# Reading a nanobody interface, side chain by side chain

The target was a DUF541 domain-containing protein from Streptomycetaceae, possibly a single domain of it. The binding site lay largely across its strands, with neighboring loops and helices at the edges.

Target sequence: MTTYVITVPGTFTGGIEADTRARLGRALRPADPHETDLGSAEDLDTVNVNEDGTFTLHLTVEADNNKHAEQEARRLADEALRTVGLDENTAPLGPAVITGIDSQVH

Starting nanobody (VHH) sequence: EVQLVESGGGLVQPGGSLTLSCAASGSISGIYLMAWYRQAPGKKRELVAGIFSNGSIYYADSVKGRFTISRDNAKNSVYLQMNSLRAEDTAVYYCAVWNESNSGNPHWGQGTLVTVSS

In silico complex, binder last:
């Protein structure tokens, strides 16, 4: 079982309100932020929004292979969007990409 | 086979600027993410910035406001403009490219050294 860092790109077609963005970030936050290793000693910002309405989501997933990690990340991203009232018309997603892998070794 | 050619590294003083370039060639159809990573001595390789085919951009918190990623689709090239450089930016910088034929496994460049020192 490997911990993956997955980045999922997307676009907010009608923009996004600060409250909705904050709720989305909370819906995506890993249960234990100490297990995230995008860098040393980090506060993970799970939603990054650009001025043109494009965004990236940053998720951690545990999976036994790359394909399953990508699938699980997409599922989690879709679920988080739905939870805050967004869908594929208001926040279409692009392909999930493994951008990091956390070592299982101490 | 994908070939990545990185350039632009060097020695620069604190507060200075550098532009890194990476050109992709070979079997490059379906590129969906181009990114820069860096690895300082004794540290793990970290993602610095990435630009997706849909235009979405990511920056690590440590470089936001100082670094700008951009790309030229006609040349299949990605650039990293690094401004206000600090000693902690010293690292080997690696270009990484994801395409459709290599799910989850990027192609890596050889690296270009950036040294920020007086």
């Amino acid at each position: 079982m490997t911990t993956y860092v997955i980045t999922v790109p997307g676009t907010f077609t009608g923009g996004i309100e600060a409250d909705t963005r904050a709720r989305l970030g909370r819906a995506l936050r890993p249960a234990d932020p100490h297990e995230t290793d995008l860098g040393s000693a980090e506060d993970l910002d799970t939603v990054n929004v650009n001025e043109d309405g494009t965004f990236t989501l940053h998720l951690t997933v545990e999976a036994d292979n790359n394909k399953h990690a990508e699938q699980e990340a997409r599922r989690l991203a879709d679920e988080a969007l739905r939870t805050v009232g967004l869908d594929e018309n208001t926040a279409p997603l692009g392909p999930a990409v493994i951008t990091g892998i956390d070592s299982q070794v101490h | 086979e994908v070939q990545l050619v990185e350039s632009g590294g060097g020695l620069v003083q604190p507060g200075g600027s550098l532009t890194l370039s990476c050109a992709a060639s070979g079997s490059i159809s379906g590129i969906y993410l181009m990114a820069w990573y860096r690895q300082a001595p004794g540290k793990k390789r970290e993602l610095v910035a990435g630009i997706f085919s849909n235009g979405s951009i990511y920056y690590a918190d440590s470089v936001k406001g100082r670094f700008t990623i951009s790309r030229d689709n006609a040349k299949n090239s990605v650039y990293l403009q690094m401004n206000s450089l600090r000693a902690e930016d010293t690292a080997v910088y690696y270009c990484a490219v994801w395409n459709e034929s290599n799910s989850g496994n990027p192609h890596w460049g050889q690296g270009t050294l950036v040294t920020v020192s007086s």

All structures and outcomes here were predicted by a model, and none was measured.

At the start, the binder's CDR1 rested on target Val97, CDR2 covered the strands around target Thr7, Pro9 and His58, and CDR3 reached target Glu70 and Ile98. Each candidate was made from, and compared with, the baseline: the best design up to that point.

## 1. L33I and F52Y

Binder Leu33 in CDR1 lay against target Val97, and binder Phe52 in CDR2 covered target Thr7, Pro9, Thr56 and Val97. With both substitutions, the predicted interaction lost much of its strength. No reliable binding pose emerged, and neither change could be blamed alone.

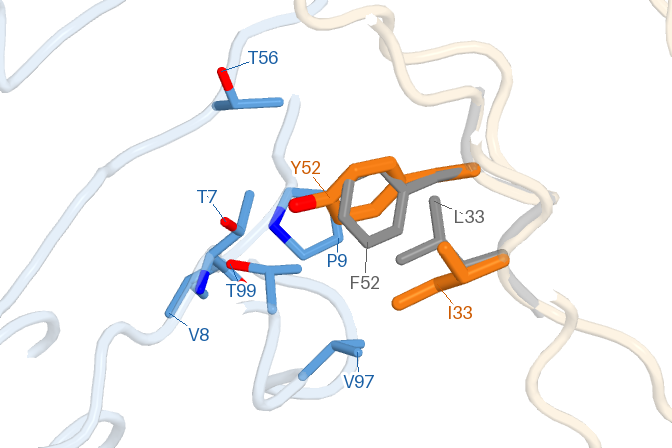
L33I and F52Y overlaid on the baseline pose near target Thr7, Pro9 and Val97, with old side chains gray, new ones orange and target residues blue. Each close-up shows one of several predicted models, with close polar atoms joined by dashes; the description keeps to bonds found in a majority of the models.

## 2. F52Y and N54D

The same added hydroxyl came with an acid in place of binder Asn54, which had grazed target Pro9, Gly10, Thr11 and Thr54. The binder was expected to bind far less tightly, and its placement was too uncertain to read contacts from.

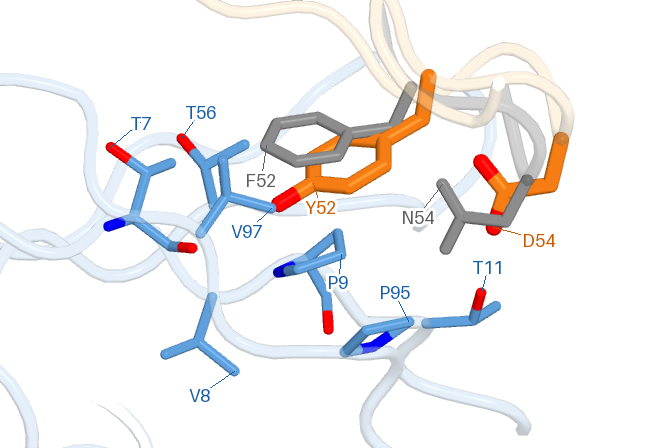
F52Y and N54D overlaid on the baseline pose near target Pro9, Thr11 and Val97.

## 3. F52Y and S56V

Here F52Y accompanied valine in place of binder Ser56, which had hydrogen-bonded to the backbone of target Phe55. Predicted binding was far inferior to the baseline's, with no dependable pose. Tyrosine became the common suspect, perhaps because its hydroxyl suited that largely nonpolar patch poorly, but it was never tested alone.

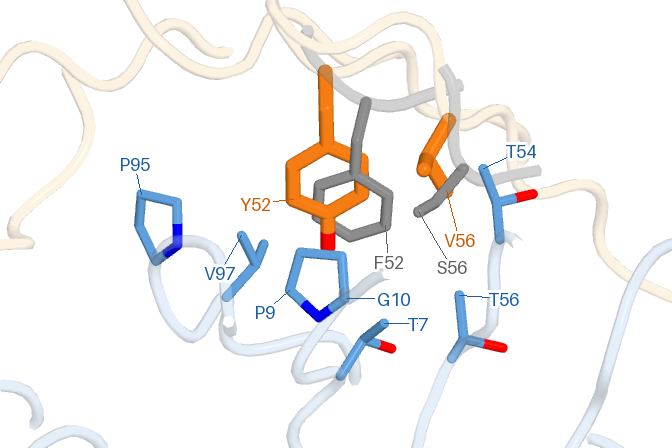
F52Y and S56V near target Pro9, Thr54 and Thr56.

## 4. L33N

Binder Leu33, which leaned on target Val97, became asparagine. The modelled interaction weakened sharply and had no clear geometry. Asparagine is close to leucine in size, so the likely cost was setting a polar amide against a hydrophobic side chain.

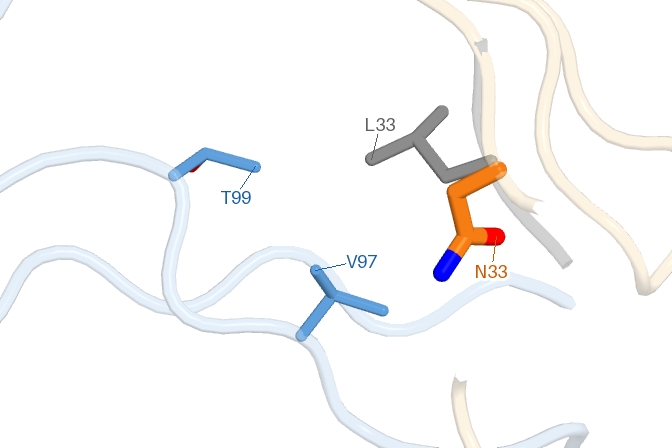
L33N overlaid on the baseline pose near target Val97 and Thr99.

## 5. S56T

This substitution added a methyl group to binder Ser56, the hydrogen-bond partner of target Phe55. The binder was expected to bind more tightly, and S56T entered the baseline.

The threonine traded that bond for packing against target Pro9 and Thr54. Binder Phe52 lost contact with target Thr56 and Val97, and binder Lys64 lost a hydrogen bond to target Asn48. The new packing apparently outweighed those losses.

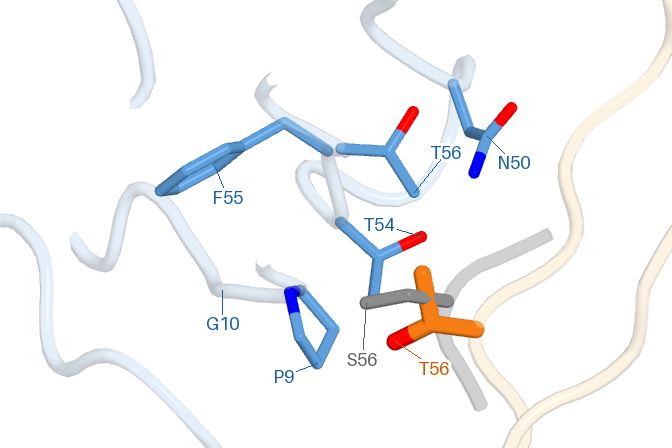
S56T near target Pro9, Thr54 and Phe55.

## 6. T56L and Y58H

Binder Thr56 sat against target Pro9 and Thr54, and its CDR2 neighbor Tyr58 against target Asn48 and His58. The candidate's computed binding fell far below the baseline's, without a trustworthy pose. Either the longer leucine or the smaller, more polar histidine could have been responsible.

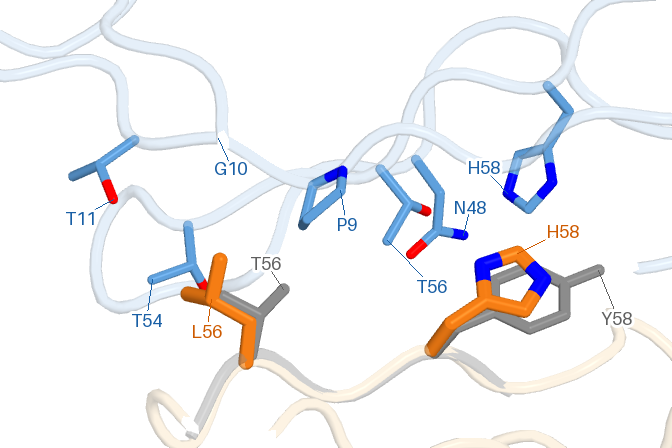
T56L and Y58H overlaid on the baseline pose near target Pro9, Thr54 and His58.

## 7. F52I

Isoleucine replaced binder Phe52, whose ring now rested on target Thr7 and Pro9. The predicted interaction became much weaker, and the binder could not be placed reliably. Hydrophobicity alone seemed insufficient here.

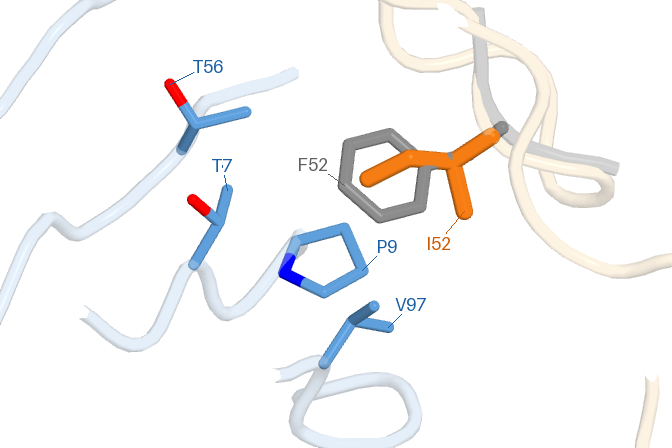
F52I overlaid on the baseline pose near target Thr7 and Pro9.

## 8. L33S and N105L

Binder Leu33 packed against target Val97, while binder Asn105 in CDR3 only brushed target Asn66. With both replaced, binding was expected to be far looser, and no convincing complex formed. A polar residue at position 33 was again a plausible cause, though N105L may have contributed.

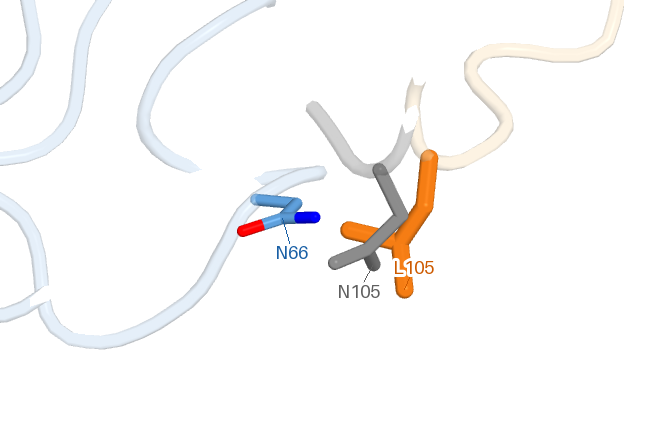
N105L overlaid on the baseline pose near target Asn66.

## 9. F52V

Valine replaced the binder's Phe52 ring over target Thr7 and Pro9. Against the baseline, modelled binding was much poorer and the pose unresolved. Like isoleucine, valine probably lacked the ring's reach and flat face.

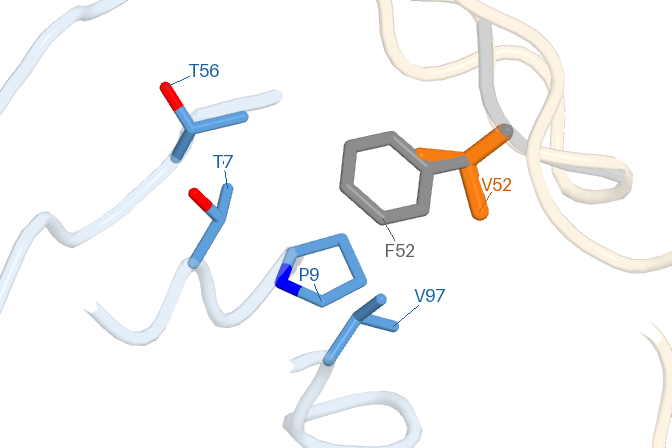
F52V overlaid on the baseline pose near target Thr7 and Pro9.

## 10. G104W

Binder Gly104 in CDR3, in light contact with target Asn66, Ile98 and Ile101, became tryptophan. The computed interaction lost a great deal of strength, leaving no credible pose. There may have been no room for the bulk, or the loop may have needed glycine's flexibility.

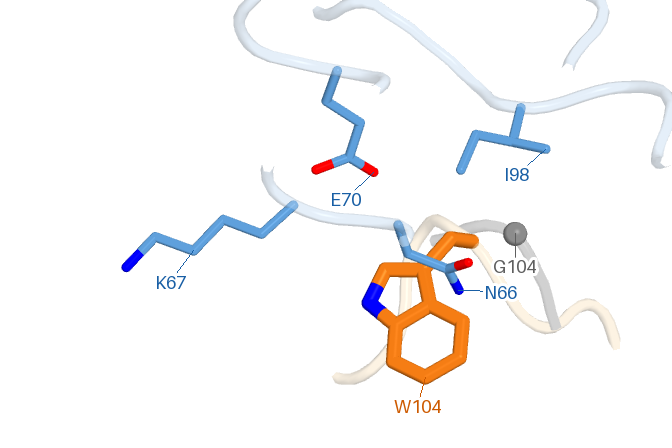
G104W overlaid on the baseline pose near target Asn66, Glu70 and Ile98.

## 11. F52Q and T56W

Binder Phe52 and Thr56 both touched target Pro9, reaching also to target Thr7 and Thr54, respectively. This candidate was expected to bind much less tightly, and its orientation was uncertain. Losing the ring at one position or crowding the other could explain it.

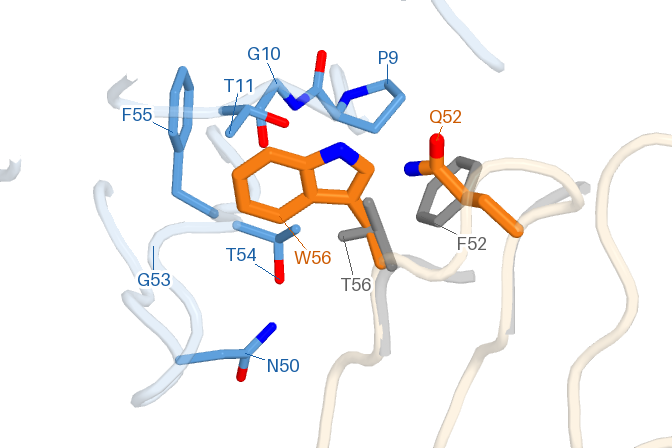
F52Q and T56W overlaid on the baseline pose near target Pro9 and Thr54.

## 12. T56V and S103I

Binder Thr56 lay against target Pro9 and Thr54. Binder Ser103 in CDR3 hydrogen-bonded to target Glu70 and, through its backbone, to target Asn66. With both replaced, predicted binding was far superior, and this candidate became the baseline.

Val56 kept threonine's contacts, with a methyl in place of the hydroxyl. Ile103 only skimmed target Glu70 and Pro95 through Ile98, while binder Tyr32 gained a hydrogen bond to the backbone of target Pro95. More nonpolar surface may have helped the loops settle, but neither substitution could be credited alone.

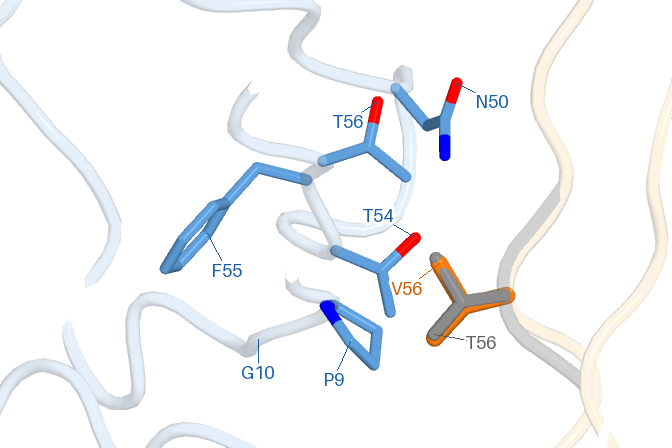
T56V near target Pro9 and Thr54.

## 13. Y58R and W98V

Binder Tyr58 contacted target Asn48 and His58. Binder Trp98 in CDR3 covered target Val97 and Thr99 and hydrogen-bonded to the backbone of target Ile98. The modelled interaction weakened greatly, with no reliable arrangement. Removing two aromatic side chains at once probably stripped away too much packing.

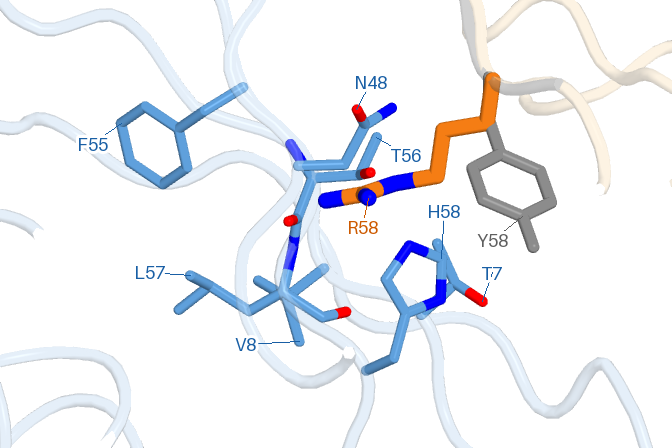
Y58R overlaid on the baseline pose near target Asn48, Thr56 and His58.

## 14. Y32N and Y58R

Y58R was paired this time with asparagine at binder Tyr32, the CDR1 residue that bonded to target Pro95 and packed against it and Val97. Much looser binding was expected, and the pose was again unclear. The charged arginine was common to this candidate and the previous one, but each also lost another ring.

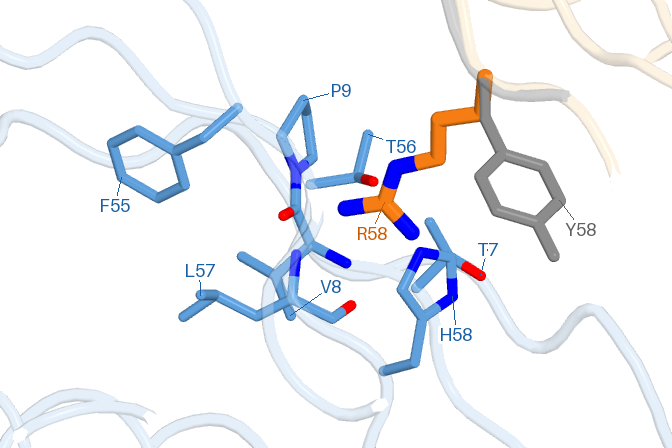
Y58R overlaid on the baseline pose near target Thr7, Thr56 and His58.

## 15. Y32F

This substitution removed only the hydroxyl from binder Tyr32, beside target Pro95 and Val97. Computed binding was inferior to the baseline's. Phe32 still touched target Val97 but lost both the hydrogen bond and the packing with Pro95, suggesting that the hydroxyl had held the ring against that loop.

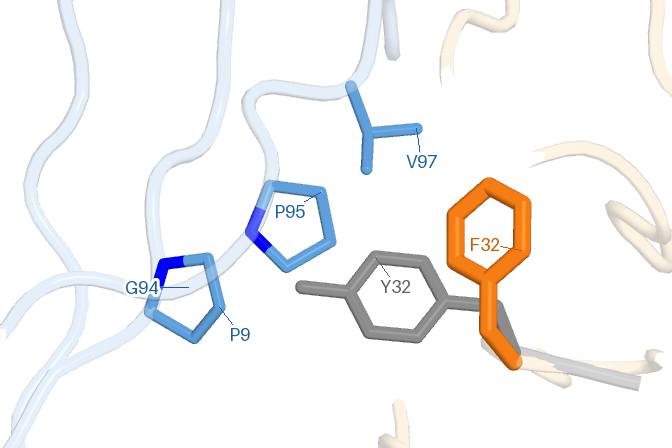
Y32F near target Pro95 and Val97.

## 16. V56T and I57T

Binder Val56 rested on target Pro9 and Thr54, and the backbone of binder Ile57 hydrogen-bonded to target Asn50. With threonine at both, the predicted interaction lost considerable strength.

The backbone bond survived, but binder Thr56 made only glancing contacts and the pose shifted. Binder Tyr32 left target Pro95, and binder Leu33 left target Val97. Binder Tyr32 and Trp98 found new bonds to the target backbone at Ile98 and Thr99, while binder Lys64 approached the like-charged target Arg21. Added polarity in CDR2 may have unseated the binder.

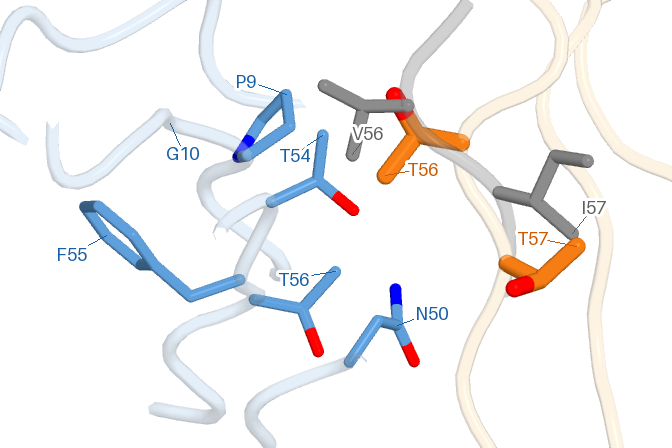
V56T and I57T near target Pro9, Asn50 and Thr54.

## 17. Y58F and Y59I

Binder Tyr58 lay against target Asn48 and His58, while binder Tyr59 scarcely reached Asn48. With both substitutions, the binder was expected to bind more tightly, and both were kept.

Phe58 packed against target Thr7, Thr56 and His58, and Ile59 brushed target Leu44. The backbones of binder Ile57 and Ile103 gained hydrogen bonds to target Asn48 and Ile98, respectively, although binder Val56 lost its packing on target Pro9. Shedding the hydroxyl may have let the ring at 58 sit better on the strands, but the two changes were not separated.

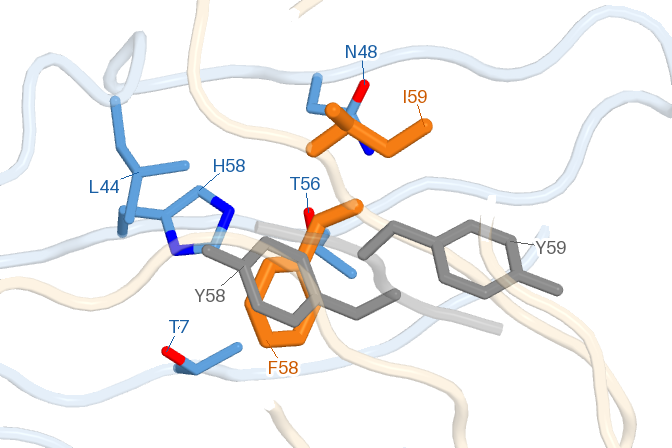
Y58F and Y59I near target Thr7, Leu44, Thr56 and His58.

## The resulting design

The best design overall was candidate 17, carrying S56V, Y58F, Y59I and S103I. Its predicted binding was far better than the starting design's, and its interface was modelled with confidence.

Final sequence: EVQLVESGGGLVQPGGSLTLSCAASGSISGIYLMAWYRQAPGKKRELVAGIFSNGVIFIADSVKGRFTISRDNAKNSVYLQMNSLRAEDTAVYYCAVWNESNIGNPHWGQGTLVTVSS

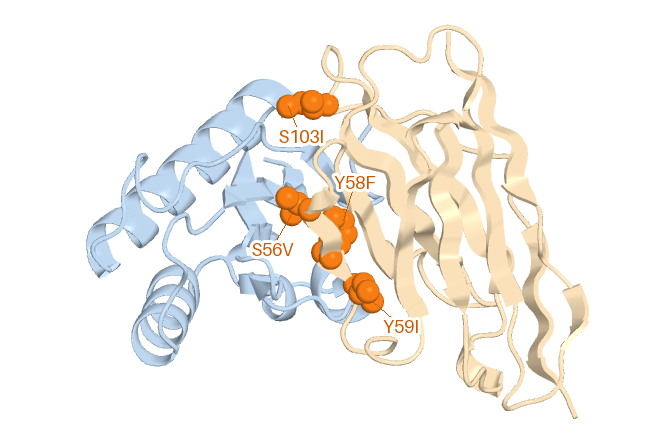
The whole final complex, with the target pale blue, the binder pale orange and the side chains that differ from the start as orange spheres.

## What this target wants

The predictions favored a hydrophobic cluster around target Val97, built from binder Tyr32, Leu33, Phe52, Trp98 and Ile103. Single substitutions supported tyrosine with its hydroxyl at 32, leucine over a polar amide at 33, and phenylalanine over branched aliphatics at 52.

Along the target's strands, they favored a small, beta-branched residue at binder position 56 and an aromatic ring at 58. Valine and phenylalanine fared best there, though each arrived with a second substitution. Hydrogen bonds from binder Tyr32, Trp98 and framework Tyr37 to the target backbone at Pro95, Ile98 and Thr99 accompanied this packing.

The predictions argued against shrinking binder Phe52, making position 33 polar or putting bulk at Gly104. Tyrosine at 52, large residues at 56, threonine at 57, and histidine or arginine at 58 also appeared only in poor candidates, but always in pairs of substitutions, so those warnings are less certain.